# Shaping a Minibinder Against a Bacterial Thioredoxin

The target was a thioredoxin, or possibly one domain of it, from an unclassified member of the Acidobacteriota. The site combined helical surface with neighbouring loops and offered mostly nonpolar side chains, interspersed with serines and aspartates. The binder was a helical protein of 92 residues.

Target sequence: MLELFDKTFDDTVSKTKGLILIDCYSEDCPPCQALEPILDKLKMEFSGRVTFFKLNVLKNPDMMGRFSLFSVPTLLFIYQGKPIAEIIGAFPEKTIHLKMQSLLEGIPEFQVD

Starting binder sequence: SLIEKFIKILEKFKKGEAEDAIKDMEDLLKDFEKSKNKHKYFLIAKEHLKMALKETKKYFKNGGKGWEKQKINIKFKLKAAKVLLEKIEEDN

This is the structural model for those sequences.
């Protein structure tokens, strides 16, 4: 899972098509660590439709301020450069999976006919 | 400085003295309220402190349920506020 930084965020996001999921985390965060294997599994399942990134919130104050990241973990969903949804906190894989599928159904380029 | 006060509060959380830090957080919030700083990050840092203070008081009022998770979130908010203030100083 590729890391985002304040300086590379806009360039990386602008070059990425489809739905983006950003794992907003901090160090010394057991719920953040517990989420990693879940996201690794979902990354494999949604390959080609969702691109996954990580963002260390405390090391990236511009993105923290821009997206008002008040707690970790937070899953931030970006489409066409804009935040369209978020999941605040650690949830079971099934909850995250259903959210991802719901968001993809609203995106014309990834709708299944 | 406001940043040094956040450091002292975070050290109290590390030492298990979070209840003692409540007064420190209240005093720090008064310092924010006296300031005429209107920078977006300054205002966000103030909100982080308000939430951290409220959550800390709630924890001690509710008898300690969920402290491990709540302590992580409270410390995150305090660290985030500190980082935002540091960014303002770096940009000046």
């Amino acid at each position: 899972m590729l890391e985002l930084f304040d300086k590379t965020f806009d360039d990386t996001v602008s070059k990425t098509k489809g739905l983006i999921l950003i794992d907003c985390y901090s160090e010394d965060c057991p719920p953040c660590q517990a989420l990693e294997p879940i996201l690794d599994k979902l990354k494999m399942e949604f390959s080609g439709r969702v691109t996954f990134f990580k963002l260390n919130v405390l090391k990236n104050p511009d993105m923290m301020g821009r997206f008002s990241l008040f707690s970790v973990p937070t899953l931030l969903f970006i489409y066409q450069g804009k935040p369209i949804a978020e999941i605040i906190g650690a949830f079971p894989e099934k909850t995250i999976h259903l959210k991802m599928q719901s968001l993809l159904e609203g995106i014309p380029e990834f709708q299944v006919d | 400085s406001l940043i040094e006060k956040f450091i002292k509060i975070l050290e109290k959380f590390k030492k298990g003295e979070a209840e003692d830090a409540i007064k420190d957080m209240e005093d720090l919030l008064k310092d924010f309220e006296k300031s005429k700083n209107k920078h977006k990050y300054f205002l966000i840092a103030k909100e982080h402190l308000k939430m951290a203070l409220k959550e800390t008081k709630k924890y001690f009022k509710n008898g300690g349920k969920g402290w491990e998770k709540q302590k992580i979130n409270i410390k995150f908010k305090l660290k985030a506020a500190k980082v935002l203030l540091e960014k303002i100083e770096e940009d000046n």

At the start, binder helix 3 lay against target Asp62, Gly65 and Phe70, while helix 4 ran from target Pro30 past Val72 and Leu58 to Pro61 and Met64. Each mutant carried one replacement and was compared with the running best from which it was made. All structures and outcomes here were computed predictions, and none was measured in a laboratory.

## The Phe70 loop and the margins of the site

Binder Asn73 to Gln, on helix 4, came out ahead in the prediction. The asparagine had only grazed target Ser71 and Val72, whereas the glutamine formed a hydrogen bond to the Val72 backbone, and binder Ile44 gained contact with target Phe70. The extra methylene probably brought the amide within reach of the loop. This mutant became the running best.

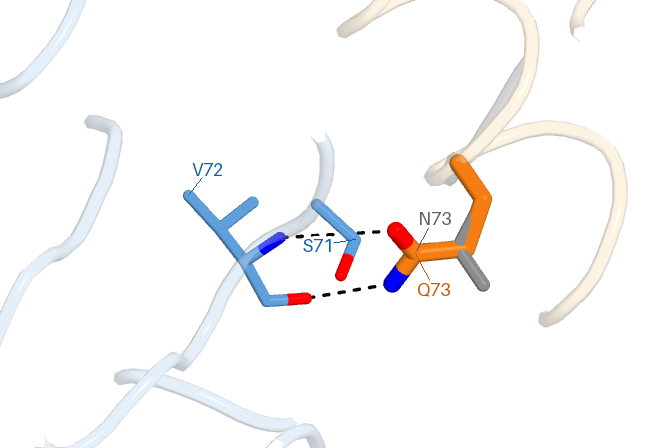
Binder Asn73 to Gln beside target Ser71 and Val72, with the old side chain gray, the new one orange and target residues blue. The close-ups each come from a single predicted structure, whose polar contacts are dashed; some don't hold up in repeat predictions, and the text doesn't count them.

Binder Tyr41 to Phe, on helix 3, left the score about level. Removing the hydroxyl exchanged a hydrogen bond to target Asp62 for packing against Pro61, Asp62 and Gly65. Either the interactions were of similar worth or neither mattered much, and tyrosine stayed.

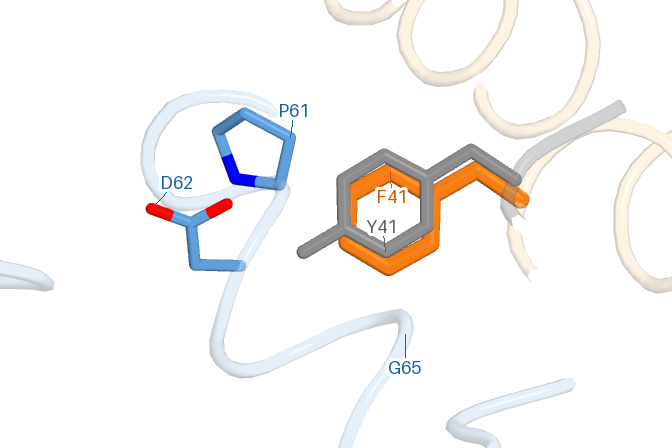
Binder Tyr41 to Phe, with target Pro61, Asp62 and Gly65.

Binder Met51 to Arg, farther along helix 3, made little difference to the prediction and was not kept. Both side chains rested against target Phe70, suggesting that arginine could stand in for methionine beside the ring without profiting from its charge.

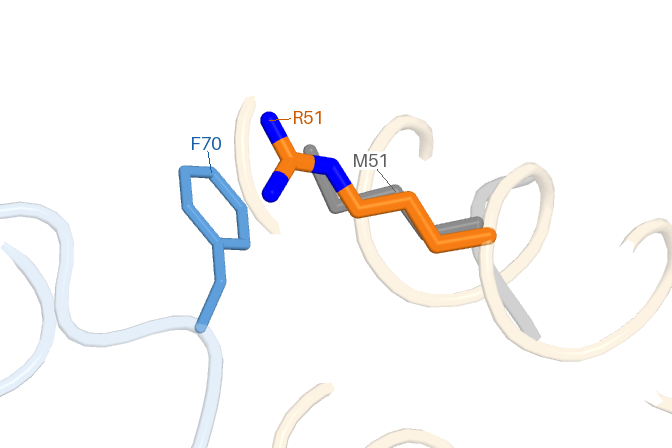
Binder Met51 to Arg next to target Phe70.

With binder Ile72 to Phe, on helix 4, the mutant roughly tied with the running best. Isoleucine had touched target Pro30, while the ring met target Cys29 and Val72 instead. One nonpolar contact surface apparently substituted for another, and isoleucine was retained.

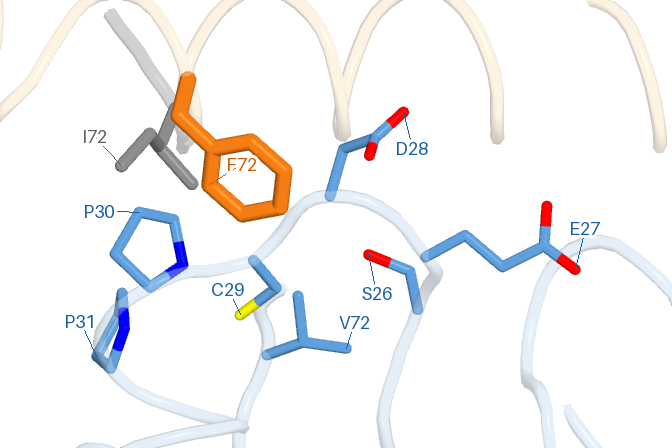
Binder Ile72 to Phe near target Cys29, Pro30 and Val72.

## The centre of the interface

Binder Phe76 to Leu, on helix 4, was far inferior by the score. The ring had nestled among target Ser26, Val57, Leu58, Phe70, Ser71 and Val72, of which leucine reached only Leu58, Ser71 and Val72. Although binder Gln73 gained packing against target Ser71, binder Glu47, Ile72 and Lys87 parted from target Phe70, Pro30 and Pro61, respectively. Hydrophobicity alone seemed insufficient here without the breadth of the ring.

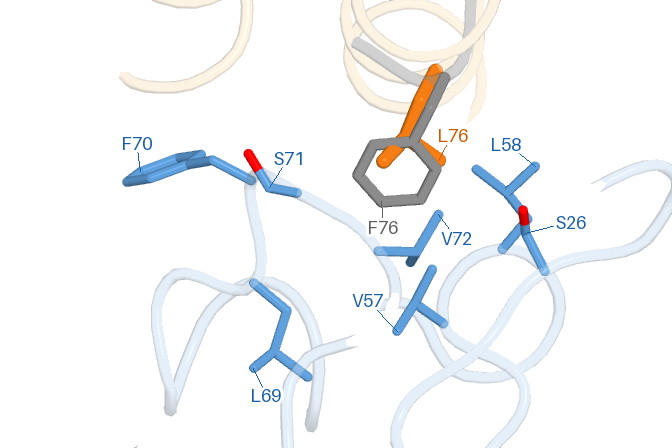
Binder Phe76 to Leu among target Ser26, Val57, Leu58 and Leu69 through Val72.

Binder Ile44 to Val, on helix 3, came out behind in the prediction. Isoleucine had spanned target Gly65 and Phe70, but valine, shorter by a carbon, kept only Phe70. Glycine has no side chain to meet a partner halfway, so the longer residue may have filled this space better.

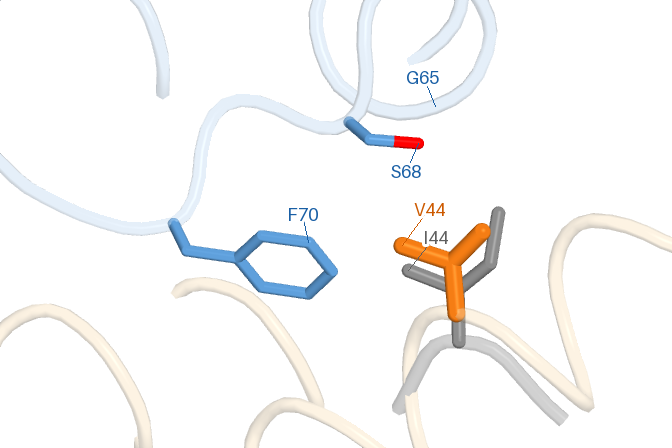
Binder Ile44 to Val, with target Gly65, Ser68 and Phe70.

Binder Lys77 to Ile, on helix 4, fell far behind the running best. Lysine had donated a hydrogen bond to the backbone of target Phe70, a residue that isoleucine scarcely reached. Binder Glu47 and Met51 also lost Phe70, and Ile44 lost target Gly65. A short, branched hydrocarbon was probably a poor partner for the polar backbone of this loop.

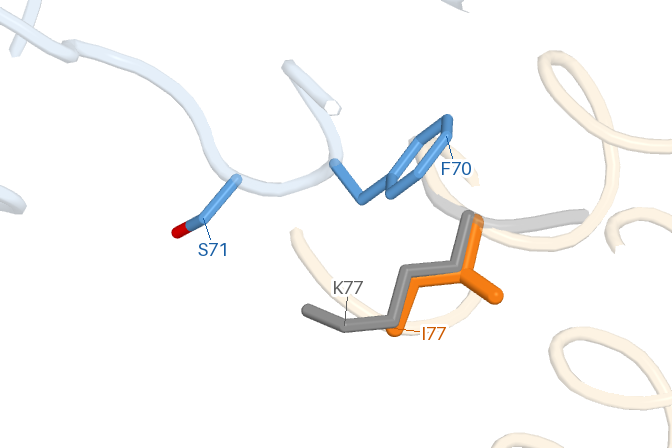
Binder Lys77 to Ile beside target Phe70 and Ser71.

## The patch around Pro61

Binder Lys87 to Trp, late in helix 4, scored about the same as the running best. The indole preserved the contact with target Pro61 and extended to Asp62, whose backbone also gained a hydrogen bond from binder Tyr41. These additions brought no evident advantage, and the replacement was dropped.

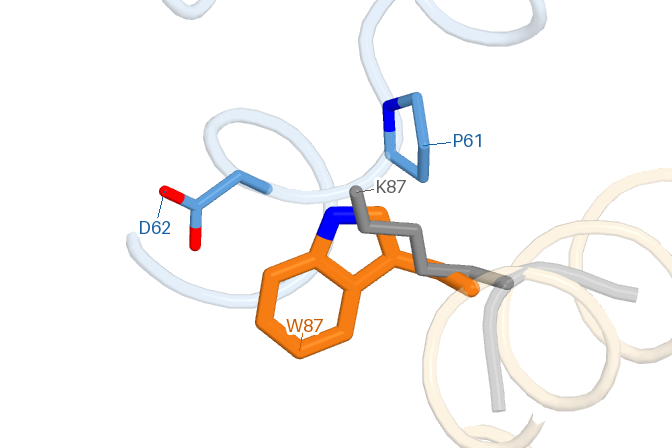
Binder Lys87 to Trp, with target Pro61 and Asp62.

Binder Lys87 to Arg came out neither ahead nor behind. Arginine lay against target Pro61, as lysine had, and added both packing and a salt bridge with Asp62. Ion pairs at the rim of an interface compete with water, which might explain the lack of benefit. Lysine remained.

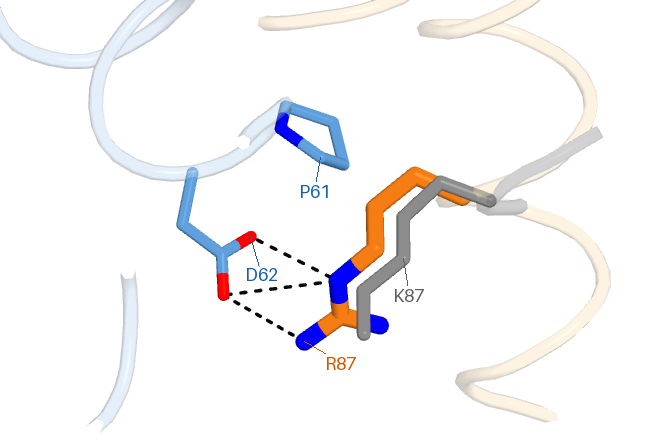
Binder Lys87 to Arg facing target Pro61 and Asp62.

Binder Val83 to Trp, a turn earlier, proved greatly inferior by the score. Valine had sat against target Pro61 and Met64. Tryptophan kept both and added Leu58 and Lys59, while binder Lys77 gained a hydrogen bond to target Ser71. The contacts did not explain the decline, although the indole may have been too bulky to fit without strain.

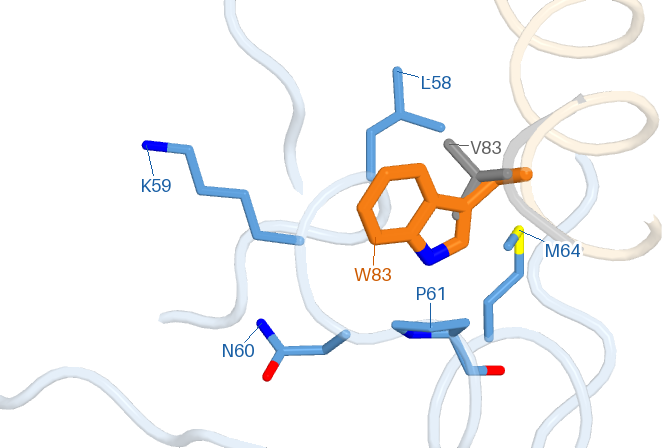
Binder Val83 to Trp against target Leu58 through Pro61 and Met64.

## The surface from Phe70 to Leu58

Binder Phe76 to Val came out far behind in the prediction. Of all the ring's partners, only target Val72 remained, and binder Ile44 lost its hold on target Phe70. As with leucine, a smaller side chain presumably left the middle of the interface underfilled.

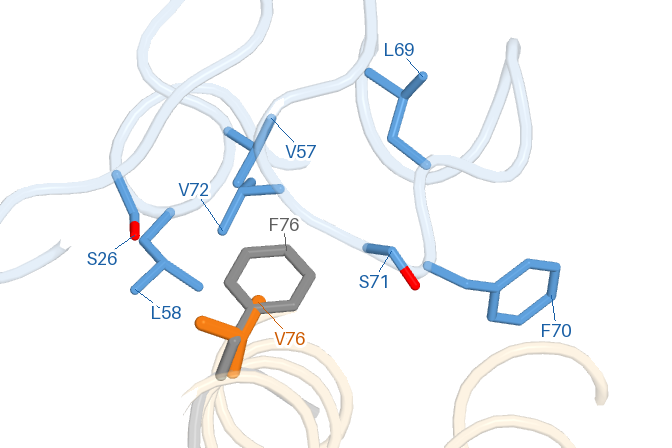
Binder Phe76 to Val among target Ser26, Val57, Leu58 and Leu69 through Val72.

Binder His48 to Leu, on helix 3, was superior by the score and joined Gln73 in the running best. Leucine kept the packing against target Phe70 but gave up histidine's hydrogen bond to the Leu69 backbone, while binder Gln73 gained a hydrogen bond to target Ser71. That new bond, or a more hydrophobic neighbour for Phe70, may have supplied the advantage.

Binder Ile44 meanwhile lost target Gly65, and binder Glu47 and Met51 lost target Phe70. The same losses had accompanied Lys77 to Ile, so they were unlikely to explain that decline by themselves. Nor could the Gly65 contact, also missing after Ile44 to Val, be considered essential.

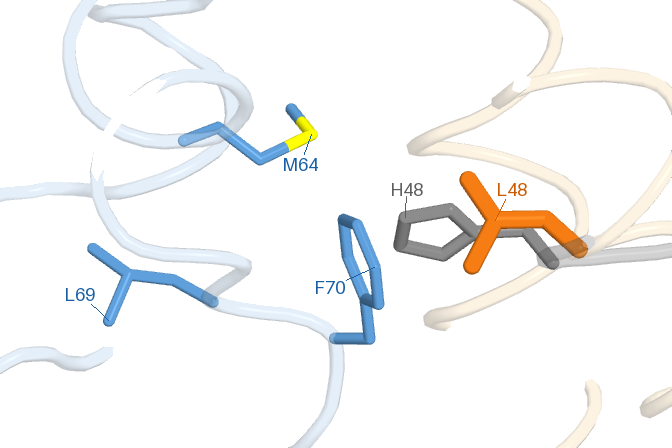
Binder His48 to Leu, with target Met64, Leu69 and Phe70.

Binder Val83 to Ile was inferior to the new running best by the score. In this background valine touched target Leu58 and Pro61, whereas isoleucine held only Leu58. Together with the tryptophan result, this suggested a space suited to a small side chain.

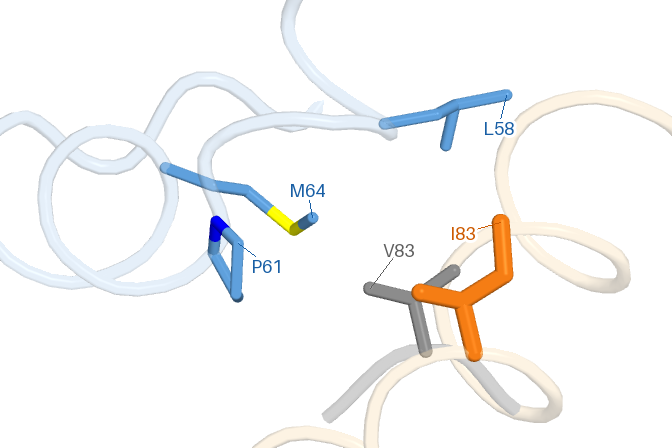
Binder Val83 to Ile near target Leu58, Pro61 and Met64.

## Outlying positions and the contacts at Val72

Binder Gly16 to Glu, in a loop, left the prediction essentially unchanged and was not carried forward. Neither residue made lasting contact with the target. A hydrogen bond from binder Lys77 to the target Phe70 backbone, absent from the running best by this stage, reappeared without apparent benefit.

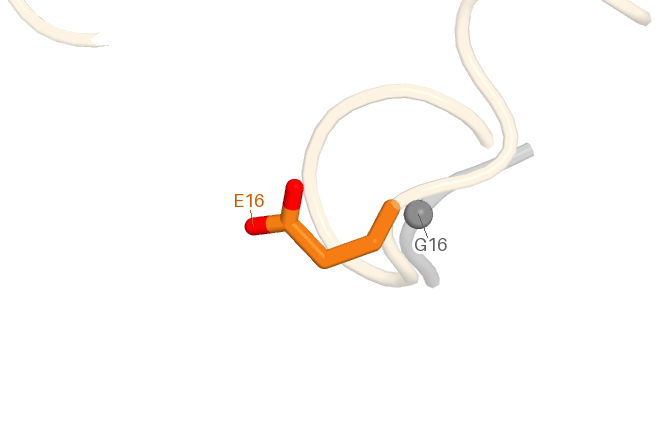
Binder Gly16 to Glu, with no target residue near enough to be drawn.

Binder Gln73 to Trp put the mutant far behind in the prediction. Glutamine had hydrogen bonded to target Ser71 and the Val72 backbone, while tryptophan merely brushed Val72. A flexible amide can both donate and accept hydrogen bonds, and the rigid indole, like the shorter asparagine, apparently could not match its fit to the loop.

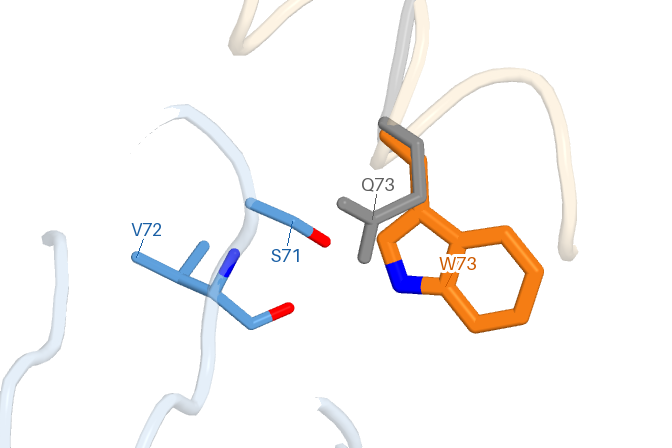
Binder Gln73 to Trp beside target Ser71 and Val72.

For binder Asp20 to Glu, on helix 2, the score hardly moved, and aspartate stayed. The replacement conserved the charge at a position where neither side chain engaged the target consistently.

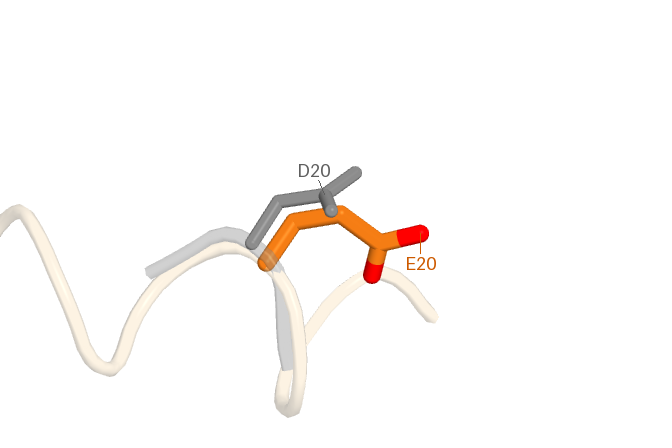
Binder Asp20 to Glu, too far from the target for any of its residues to appear.

Binder Phe76 to Val, now made alongside Leu48, was inferior by the score. The ring's broad packing dwindled to glancing contacts with target Ser26, Leu58, Phe70 and Val72, and binder Gln73 lost its bond to target Ser71. The penalty was plain, though less severe than before, so the preference for phenylalanine held in both backgrounds.

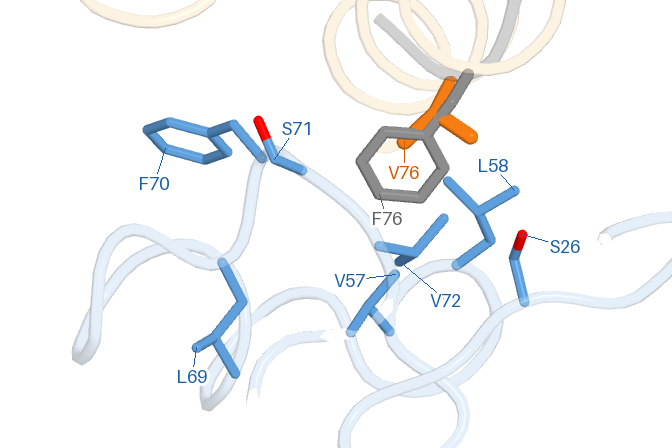
Binder Phe76 to Val, with target Ser26, Val57, Leu58, Phe70, Ser71 and Val72.

## The edge at Asp62

Binder Tyr41 to His came out about even with the running best and was not adopted. Histidine took over the hydrogen bond to target Asp62, as a polar ring can, and binder Lys77 regained its bond to the target Phe70 backbone.

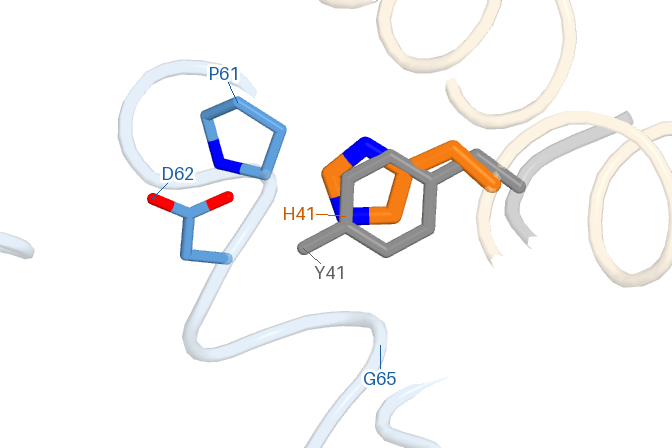
Binder Tyr41 to His near target Pro61, Asp62 and Gly65.

Binder Tyr41 to Gly was neither superior nor inferior by the score, so tyrosine remained. Glycine lost the bond to target Asp62 and made no persistent contact of its own, while the bond from binder Lys77 to the target Phe70 backbone returned. Since phenylalanine, histidine and glycine were all tolerated, this side chain probably contributed little.

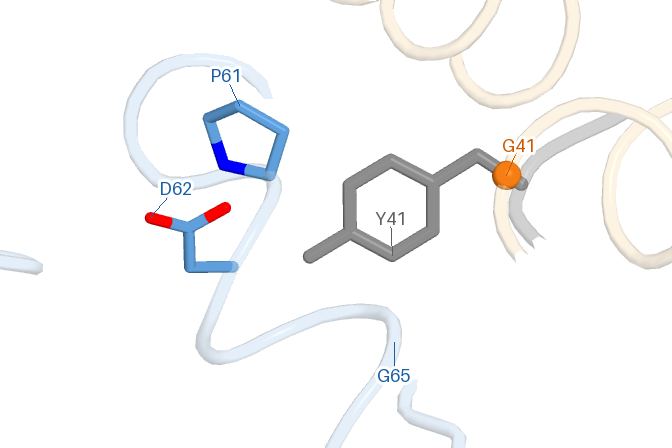
Binder Tyr41 to Gly opposite target Pro61, Asp62 and Gly65.

## The interface as a whole

The best design overall combined Asn73 to Gln with His48 to Leu. It came out far ahead of the starting binder, and its interface was predicted with confidence.

Final binder sequence: SLIEKFIKILEKFKKGEAEDAIKDMEDLLKDFEKSKNKHKYFLIAKELLKMALKETKKYFKNGGKGWEKQKIQIKFKLKAAKVLLEKIEEDN

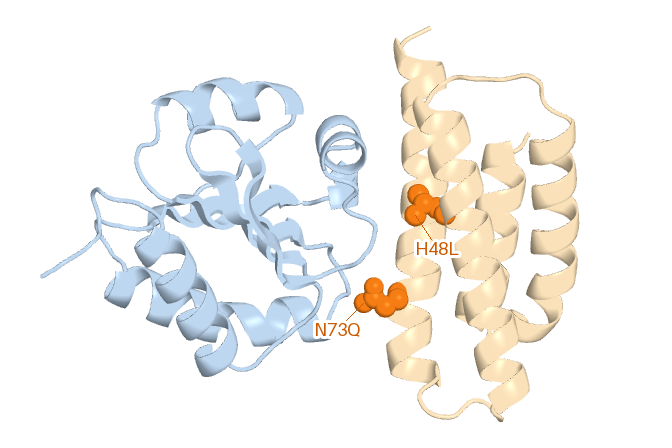
The final complex, with the target pale blue, the binder pale orange and the replaced side chains, Leu48 and Gln73, as orange spheres.

The predictions favored a binder anchored by helix 4. Position 76 called for the broad ring of phenylalanine, spanning target Ser26, Val57, Leu58 and Phe70 through Val72. Position 73 called for an amide long enough to bond with target Ser71 and the Val72 backbone, and position 83 for a compact valine against target Leu58 and Pro61. On helix 3, the preferred partners for target Phe70 were aliphatic, namely isoleucine at 44 and leucine at 48. Lysine was strongly preferred to isoleucine at binder position 77, although its hydrogen bond did not persist in the final model.

The predictions disfavored shrinking binder residues 76 or 44, enlarging 83, and putting hydrophobic side chains in place of the polar ones at 73 or 77. They were indifferent to the replacements tried at 16, 20, 41, 51, 72 and 87, even those that added contacts with target Asp62. What they rewarded was nonpolar packing of suitable size, together with a polar side chain able to reach the target's loop.